# Antibody mutations at a charged patch on an RNA-binding protein

A lysine projects from a helix of the target, an RNA-binding protein, and meets a glutamate from each chain of the starting antibody Fv.

Target sequence: MRDVPIRDEVIRLGQLLKYSGLVDSGTEAKHVLTEGLVQVNGEPESRRGRQLRAGDVVALKGDDEPVRITPCPT

Starting design: VH: QVQLVQSGAEVKKPGASVKVSCKASGYSDFGIKIHWVRQAPGQGLEWMGYINQLRGTAKYNEKFRGKATMTSDTSASTAYMELSSLRSDDTAVYYCAREYAKSAGFAYWGQGTTVTVSS VL: DIVMTQSPSTLSASVGDRVTITCKASQDLDDYTAWYQQKPGKAPKLLISDLTTLASGVPSRFSGSGSGTEFTLTISSLQPDDFATYFCQQELDVPYTFGQGTKLEIK

Here is the predicted structure of the unmutated complex.
């Protein structure tokens, strides 16, 4: 499990995938979502616009280390 | 705030190597891609690739594969880019840059490192 | 590679003018876009992301519009501080690519 600190209260799933390095590009984010390769909190998610908050866990099939969103210290 | 501070200007001869550093500080030092962008004199911007500081893995623009090597030292919050077998057309300003998680694009940039390759 | 073509390459304008810079992409970028301002000797500064989203601290006279195939940067009332070179960028595909730049000059 790797922590990804986020300054804002919310990040969209497509943004998180790219920001965290689970994917390299927008095309890859759209591909993995369309192919059903992404889970949020253990459940499949295909919506690029799904809003995520601190505590949410994102996993990519074929990647053995999920990411957890954490708050940034102020 | 995130701040990116790069190492100083370098003058090198053809065939030499140079290693440019980019020290990051701030609340988002962990799990952040550090991108490298070059700008030859009087030219536009060219994306070279990035290092994922959390994973220690790099993604390269294929044009620079074999020329550039991108690494990081997470204990020092520092990313590095080494350029090998320097030629005169490697003369450029090299920037490191970082995304802000909420939006696309590079919200944070280093001040740039000028590398001059001359005989 | 995705080709980004800016127009015009050079733009002469006066303080107070409304100016528009256009970026065409060789394929639909969706909203994986950015605009930058760069002054001589300085690093680029992010202005607009995701077609329309204004970056923090950027004056409201800057705006973005358009689509993933053709998008624009508009400055509604040009100020002296706005004379610079402007670049568009895509982050849809690796390698990320920039437009060739638009130099905005004082008339």
């Amino acid at each position: 499990m790797r922590d990804v600190p986020i300054r804002d209260e919310v990040i969209r799933l497509g943004q998180l995938l790219k920001y965290s390095g689970l994917v390299d590009s927008g095309t890859e984010a759209k591909h993995v979502l369309t192919e059903g390769l992404v889970q949020v909190n253990g459940e499949p998610e295909s919506r690029r616009g799904r809003q995520l908050r601190a505590g949410d866990v994102v996993a990519l099939k074929g990647d053995d280390e999920p990411v957890r969103i954490t708050p940034c210290p102020t | 705030q995130v701040q990116l501070v790069q190492s100083g200007a370098e003058v090198k001869k053809p065939g030499a190597s140079v290693k440019v550093s980019c020290k990051a500080s701030g609340y988002s030092d962990f799990g952040i891609k550090i991108h490298w962008v070059r700008q030859a004199p009087g030219q536009g911007l060219e994306w070279m690739g990035y290092i994922n500081q959390l994973r220690g893995t790099a993604k390269y623009n294929e044009k620079f594969r074999g020329k550039a090597t991108m690494t990081s030292d997470t204990s020092a919050s520092t990313a590095y880019m080494e350029l090998s077998s320097l030629r005169s057309d490697d003369t450029a300003v090299y920037y490191c840059a970082r995304e802000y998680a909420k939006s696309a694009g590079f919200a944070y940039w280093g001040q740039g490192t000028t590398v001059t390759v001359s005989s | 590679d995705i080709v980004m073509t800016q127009s015009p390459s050079t733009l002469s304008a006066s303080v107070g003018d409304r100016v528009t810079i256009t970026c065409k992409a060789s394929q639909d970028l969706d909203d994986y876009t950015a605009w930058y301002q760069q002054k001589p000797g300085k690093a680029p500064k992010l202005l607009i992301s995701d077609l329309t989203t204004l970056a923090s601290g950027v004056p409201s006279r800057f705006s973005g519009s358009g689509s993933g195939t053709e998008f624009t940067l508009t400055i509604s009332s040009l100020q002296p501080d706005d004379f610079a070179t402007y670049f568009c960028q895509q982050e849809l595909d690796v390698p990320y690519t920039f437009g060739q730049g638009t130099k905005l000059e004082i008339k």

Every structure and outcome here is a model's prediction, untested by experiment. Numbering is sequential along each chain, with no antibody scheme. Binder residues are marked heavy or light, and all others belong to the target. Each round mutates the template, the best design so far.

## Aspartate in place of heavy Tyr27, asparagine in place of heavy Arg55, phenylalanine in place of heavy Glu99

What happens when all three heavy CDRs change together?

Predicted binding is reduced. In the template, heavy Tyr27 rests against Arg7 and Cys72, while heavy Arg55 and heavy Glu99 form salt bridges with Asp63 and Lys18, respectively. Losing those pairs may matter, but the variant cannot be placed reliably.

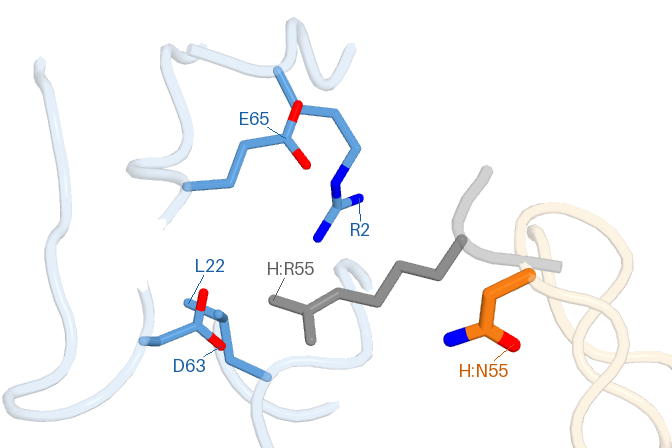
Asparagine in place of heavy Arg55, with Arg2 and Asp63 (old side chain gray, new orange, target blue). Throughout, dashed lines are the polar contacts of just the one model drawn; the discussion ignores those that don't recur across predictions.

## Aspartate in place of heavy Gly31, tryptophan in place of light Tyr96

How do an acid in CDR-H1 and a larger ring in CDR-L3 fare?

The variant ranks lower. Heavy Gly31 only grazes Tyr19 and Ser20, and light Tyr96 hydrogen-bonds to the Asp24 backbone. Both replacements add bulk, though without a dependable structure, crowding is only a guess.

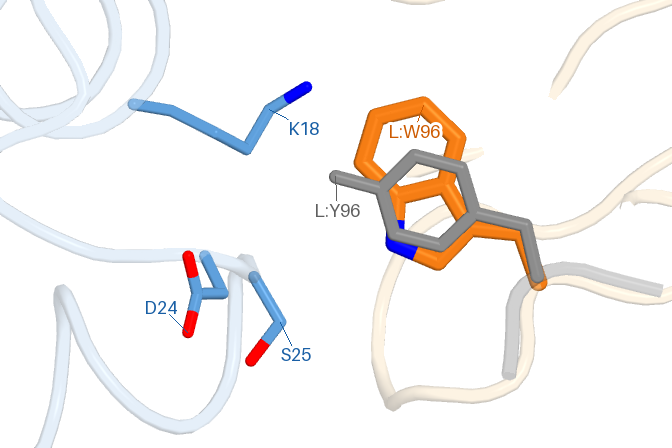
Tryptophan in place of light Tyr96, with Lys18, Asp24 and Ser25.

## Serine in place of light Tyr32

What comes of keeping a hydroxyl in CDR-L1 but removing its ring?

The result is a poorer predicted binder. The tyrosine lies against Gly26 and Arg48 and hydrogen-bonds to the latter. The new arrangement is uncertain, but serine is probably too short to cover that surface.

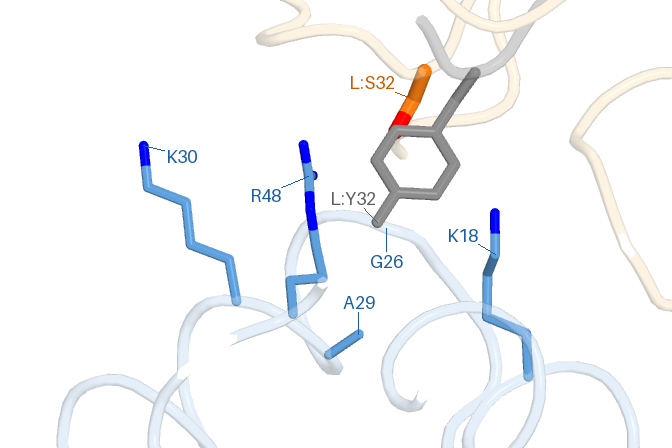
Serine in place of light Tyr32, with Gly26 and Arg48.

## Tyrosine in place of heavy Leu54, serine in place of heavy Tyr100

What if CDR-H2 gains a tyrosine while CDR-H3 gives one up?

Predicted binding is improved, and this becomes the template. Heavy Tyr54 keeps leucine's contact with Arg2 and also reaches Glu65, adding packing and a hydrogen bond. Heavy Ser100 trades contacts with Arg7 and Asp8 for a hydrogen bond from its backbone to Gln15. Nearby, Tyr19 gains a bond to heavy Arg98 and loses packing with heavy Ile32. Either mutation could be responsible.

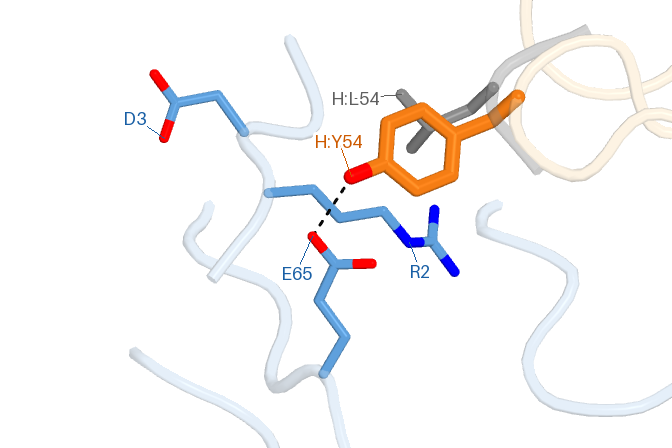
Tyrosine in place of heavy Leu54, with Arg2 and Glu65.

## Leucine in place of light Val94

Does a longer hydrophobic side chain in CDR-L3 matter?

Predicted binding is essentially unchanged, so the template stays. Valine skims Asp24 and Ser25, whereas leucine settles against Asp24, whose backbone gains a bond from heavy Lys33. Hydrocarbon contact with a charged residue may offer little.

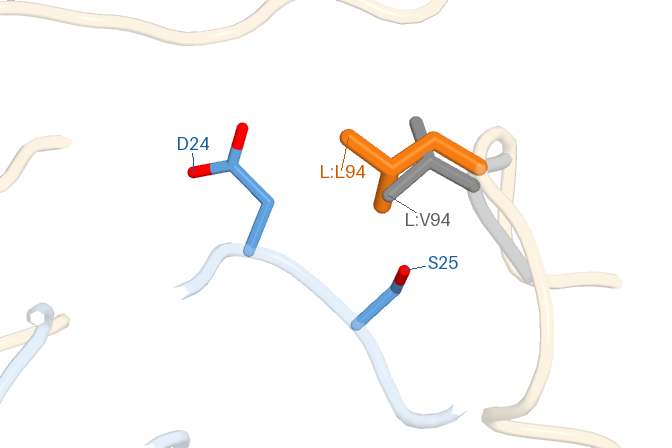
Leucine in place of light Val94, with Asp24 and Ser25.

## Valine in place of light Leu92

What does a shorter side chain do in the same loop?

Predicted affinity is lower. Valine preserves the backbone hydrogen bonds to Ser25, Gly26 and Thr27 but loses leucine's packing against the last two. The salt bridge from light Asp30 to Lys30 and the bond from light Tyr32 to Arg48 also disappear, suggesting that leucine helps seat the neighbouring loop.

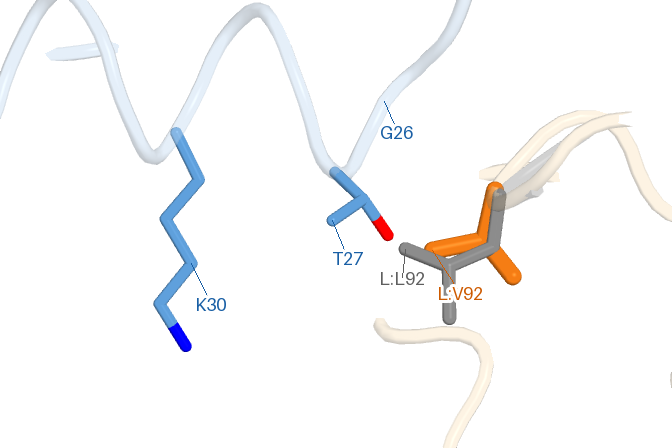
Valine in place of light Leu92, with Gly26, Thr27 and Lys30.

## Threonine in place of both light Tyr32 and light Leu92

How do two small polar residues suit the surface around Gly26?

They are predicted to diminish binding. Light Tyr32 covers Lys18, Gly26, Lys30 and Arg48, but threonine merely brushes Lys18. Light Thr92 keeps backbone bonds to Gly26 and Thr27 without leucine's packing. Salt bridges from heavy Glu99 to Lys18 and light Asp30 to Lys30 vanish too, consistent with a looser fit.

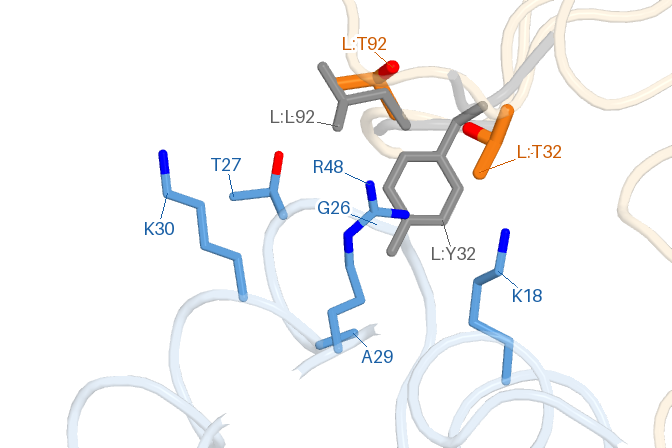
Threonine in place of light Tyr32 and light Leu92, with Gly26, Thr27 and Arg48.

## Leucine in place of light Asp93

What follows when this CDR-L3 acid becomes hydrophobic?

Predicted binding is sharply reduced. Aspartate hydrogen-bonds to Thr27, which leucine's side chain cannot do. No trustworthy structure emerges, but aspartate often suits the start of a helix, where Thr27 sits.

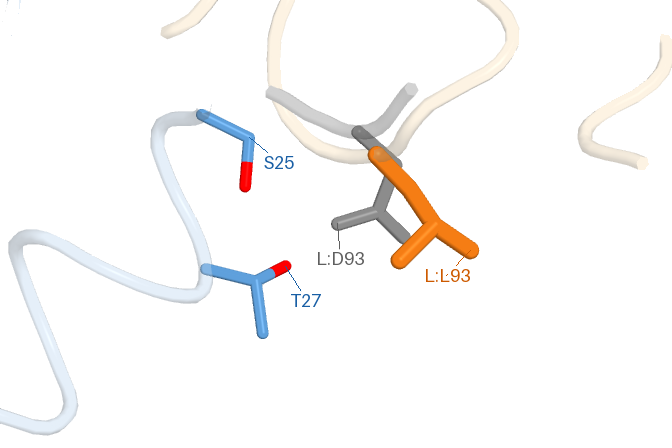
Leucine in place of light Asp93, with Ser25 and Thr27.

## Phenylalanine in place of heavy Asp29, lysine in place of heavy Arg55

What do a ring in CDR-H1 and a different base in CDR-H2 change?

The variant ranks about level and is not kept. Heavy Asp29 touches Pro5, while phenylalanine finds no lasting partner. Lysine exchanges arginine's salt bridge with Asp63 for one with Asp64 and avoids the like charge of Arg2. Gains and losses may cancel.

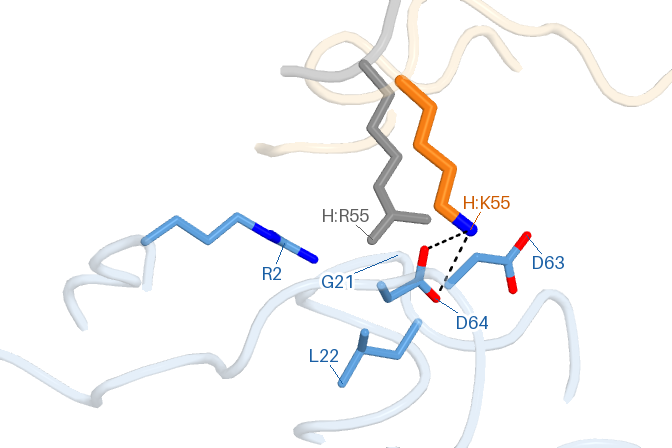
Lysine in place of heavy Arg55, with Arg2, Asp63 and Asp64.

## Aspartate in place of heavy Lys33, methionine in place of both heavy Glu99 and heavy Ala101

How does a CDR-H1 charge reversal combine with two CDR-H3 methionines?

This is a far poorer predicted binder. In the template, heavy Lys33 bonds to the backbone of Lys18 and Val23, heavy Glu99 pairs with Lys18, and heavy Ala101 nestles against Ile6 and Tyr19. Aspartate cannot donate those bonds, and methionine is uncharged and much larger than alanine. With no reliable pose, the causes remain entangled.

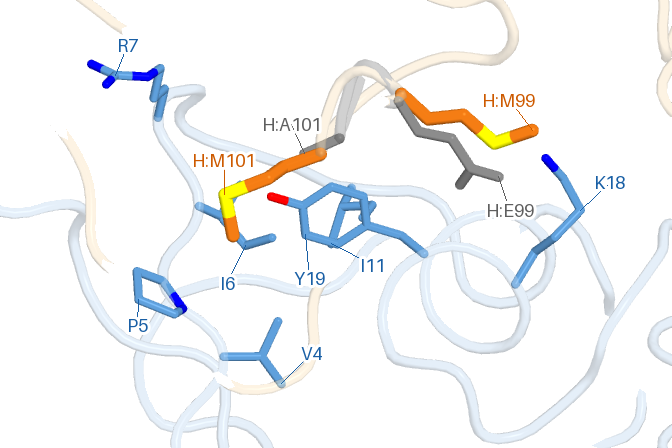
Methionine in place of heavy Glu99 and heavy Ala101, overlaid on the template's pose, with Ile6, Lys18 and Tyr19.

## Asparagine in place of heavy Arg55, glycine in place of light Tyr32

What if CDR-H2 sheds a charge and CDR-L1 a side chain?

Predicted affinity is much lower. Asparagine cannot keep the salt bridge to Asp63, and glycine has nothing to replace the ring against Lys18, Gly26, Lys30 and Arg48. Both losses could contribute, although the variant's placement is unresolved.

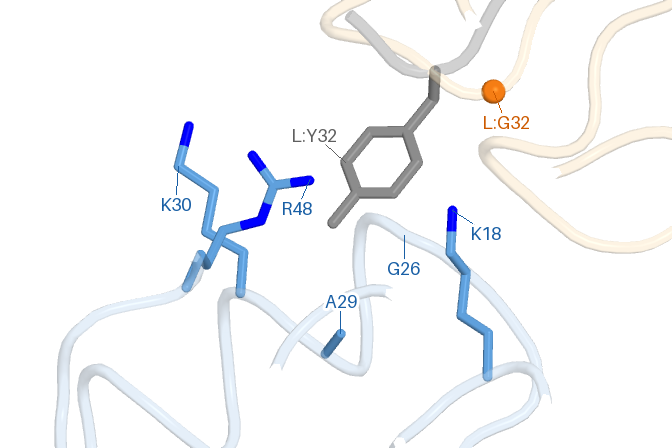
Glycine in place of light Tyr32, with Lys18, Lys30 and Arg48.

## Leucine in place of heavy Asp29, tyrosine in place of heavy Glu99

How does the design respond to neutral replacements for two acids?

It ranks far lower. The mutations remove the CDR-H1 aspartate touching Pro5 and the CDR-H3 glutamate paired with Lys18, and the new contacts cannot be determined. Heavy Glu99 again looks useful, though none of these rounds changes it alone.

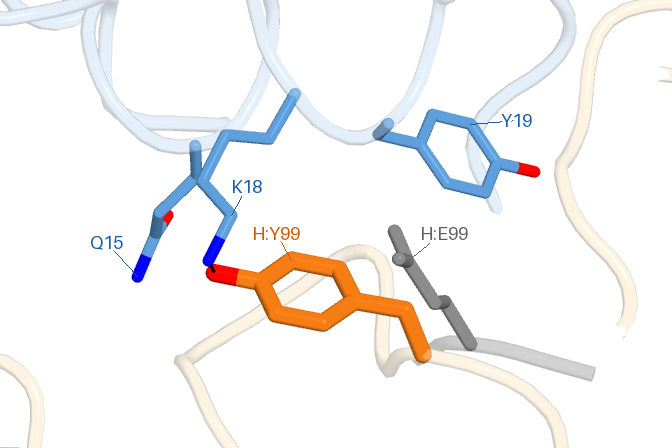
Tyrosine in place of heavy Glu99, with Gln15, Lys18 and Tyr19.

## Proline in place of heavy Ile32

What does constraining the CDR-H1 backbone do?

Predicted affinity is about the same, and isoleucine stays. Proline retains the contact with Ser20 but not Val4. Tyr19 switches its hydrogen bond from heavy Arg98 to the backbone of heavy Gly31, perhaps an even exchange.

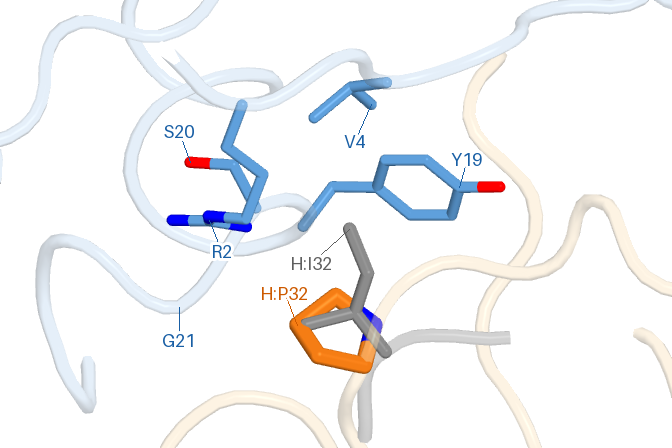
Proline in place of heavy Ile32, with Val4, Tyr19 and Ser20.

## Aspartate in place of heavy Gly56, phenylalanine in place of both light Tyr32 and light Tyr96

What results from adding a CDR-H2 acid and removing two hydroxyls?

The combination is predicted to boost binding and becomes the template. Light Phe32 loses the hydrogen bond to Arg48 yet still covers Lys18, Gly26, Lys30 and Arg48, suggesting that the ring is what counts. Light Phe96 rests on Ser25 and gives up its bond to the Asp24 backbone, which heavy Lys33 now engages. Heavy Asp56, like the glycine, makes no steady contact. No single mutation can be credited.

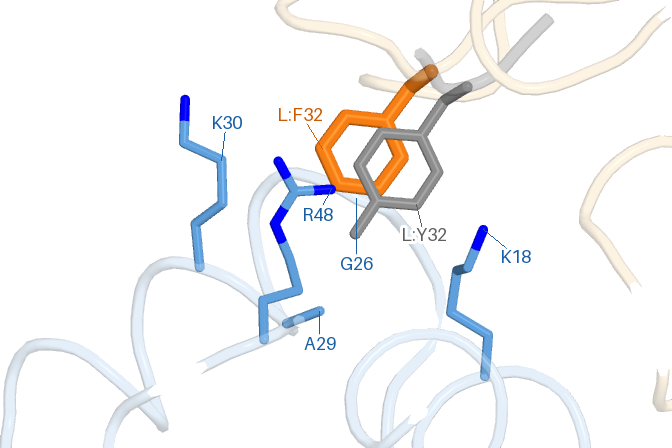
Phenylalanine in place of light Tyr32, with Lys18, Gly26, Lys30 and Arg48.

## Glycine in place of heavy Ser100, asparagine in place of light Phe32

How do a more flexible CDR-H3 and an amide in CDR-L1 perform?

Predicted binding is reduced. Glycine keeps serine's backbone bond to Gln15, while asparagine replaces the ring's broad packing with a hydrogen bond to Lys18. The missing ring is the likelier cause, although heavy Tyr27 also loses contact with Arg7, and heavy Ala101 with Ile11.

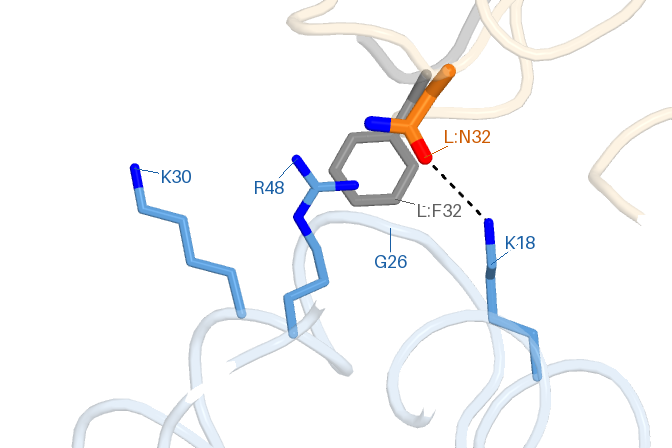
Asparagine in place of light Phe32, with Lys18 and Arg48.

## Tyrosine in place of heavy Phe30, arginine in place of heavy Ile32, isoleucine in place of heavy Tyr54

Where does this reshaping of CDR-H1 and CDR-H2 leave the design?

It ranks lower. Heavy position 30 hardly meets the target with either ring, and heavy Arg32 leans on Tyr19 instead of Ser20. Heavy Ile54 still touches Arg2 but loses Glu65, and light Asp50 loses a salt bridge with Arg12. This fits a role for heavy Tyr54 without isolating it.

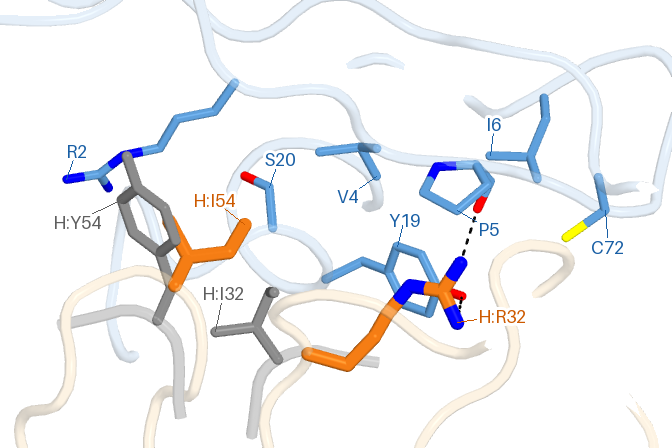
Arginine in place of heavy Ile32 and isoleucine in place of heavy Tyr54, with Arg2, Tyr19 and Ser20.

## Serine in place of heavy Ala104

What does one added hydroxyl in CDR-H3 do?

Predicted affinity is higher, and the mutation is kept. Alanine scarcely reaches Gln15 and Lys18. Serine hydrogen-bonds to Lys18 through its side chain and to Gln15 through its backbone, apparently outweighing the lost packing of heavy Tyr27 against Arg7.

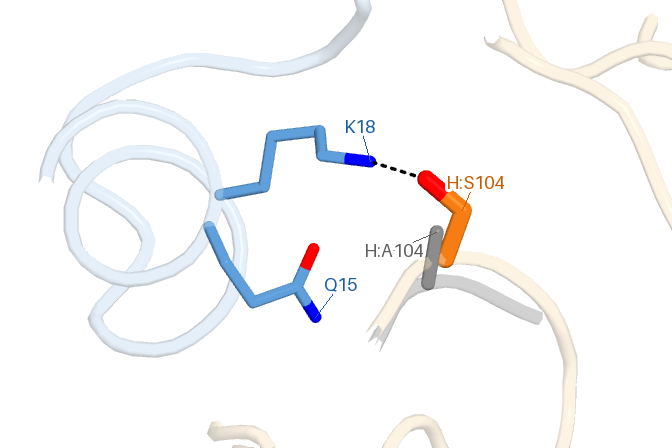
Serine in place of heavy Ala104, with Gln15 and Lys18.

## The resulting design and what the target favors

The best design overall is: VH: QVQLVQSGAEVKKPGASVKVSCKASGYSDFGIKIHWVRQAPGQGLEWMGYINQYRDTAKYNEKFRGKATMTSDTSASTAYMELSSLRSDDTAVYYCARESAKSSGFAYWGQGTTVTVSS VL: DIVMTQSPSTLSASVGDRVTITCKASQDLDDFTAWYQQKPGKAPKLLISDLTTLASGVPSRFSGSGSGTEFTLTISSLQPDDFATYFCQQELDVPFTFGQGTKLEIK

It carries heavy Tyr54, heavy Asp56, heavy Ser100, heavy Ser104, light Phe32 and light Phe96. It is a far better predicted binder than the start, with an interface modelled at moderate confidence.

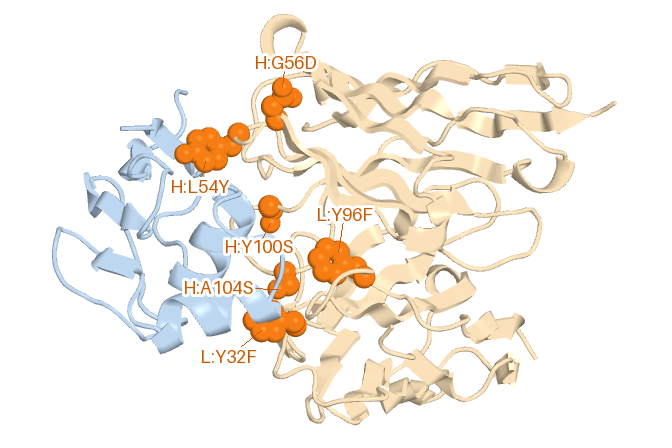
The whole final complex, target pale blue and binder pale orange, with side chains that differ from the start as orange spheres.

In the light chain, the predictions favor an aromatic ring at position 32, lying against Gly26 and the long side chains of Lys18, Lys30 and Arg48. Light Leu92 supplies packing and backbone bonds at Gly26 and Thr27, and light Asp93 gives Thr27 a polar partner. Light Asp30 and light Asp31 complement the nearby positive charges, though neither is varied.

In the heavy chain, they favor a small hydroxyl side chain at position 104, facing Gln15 and Lys18. Support for heavy Tyr54 near Arg2 is less direct, since it comes from combined mutations. The same holds for keeping heavy Lys33, heavy Ala101 and heavy Glu99, whose salt bridge is not evident in the final model.

The predictions argue against small residues at light 32, shorter branched ones at light 92 and leucine at light 93. Overall, they favor preserving broad packing around Gly26 while offering polar partners to the target's exposed charges.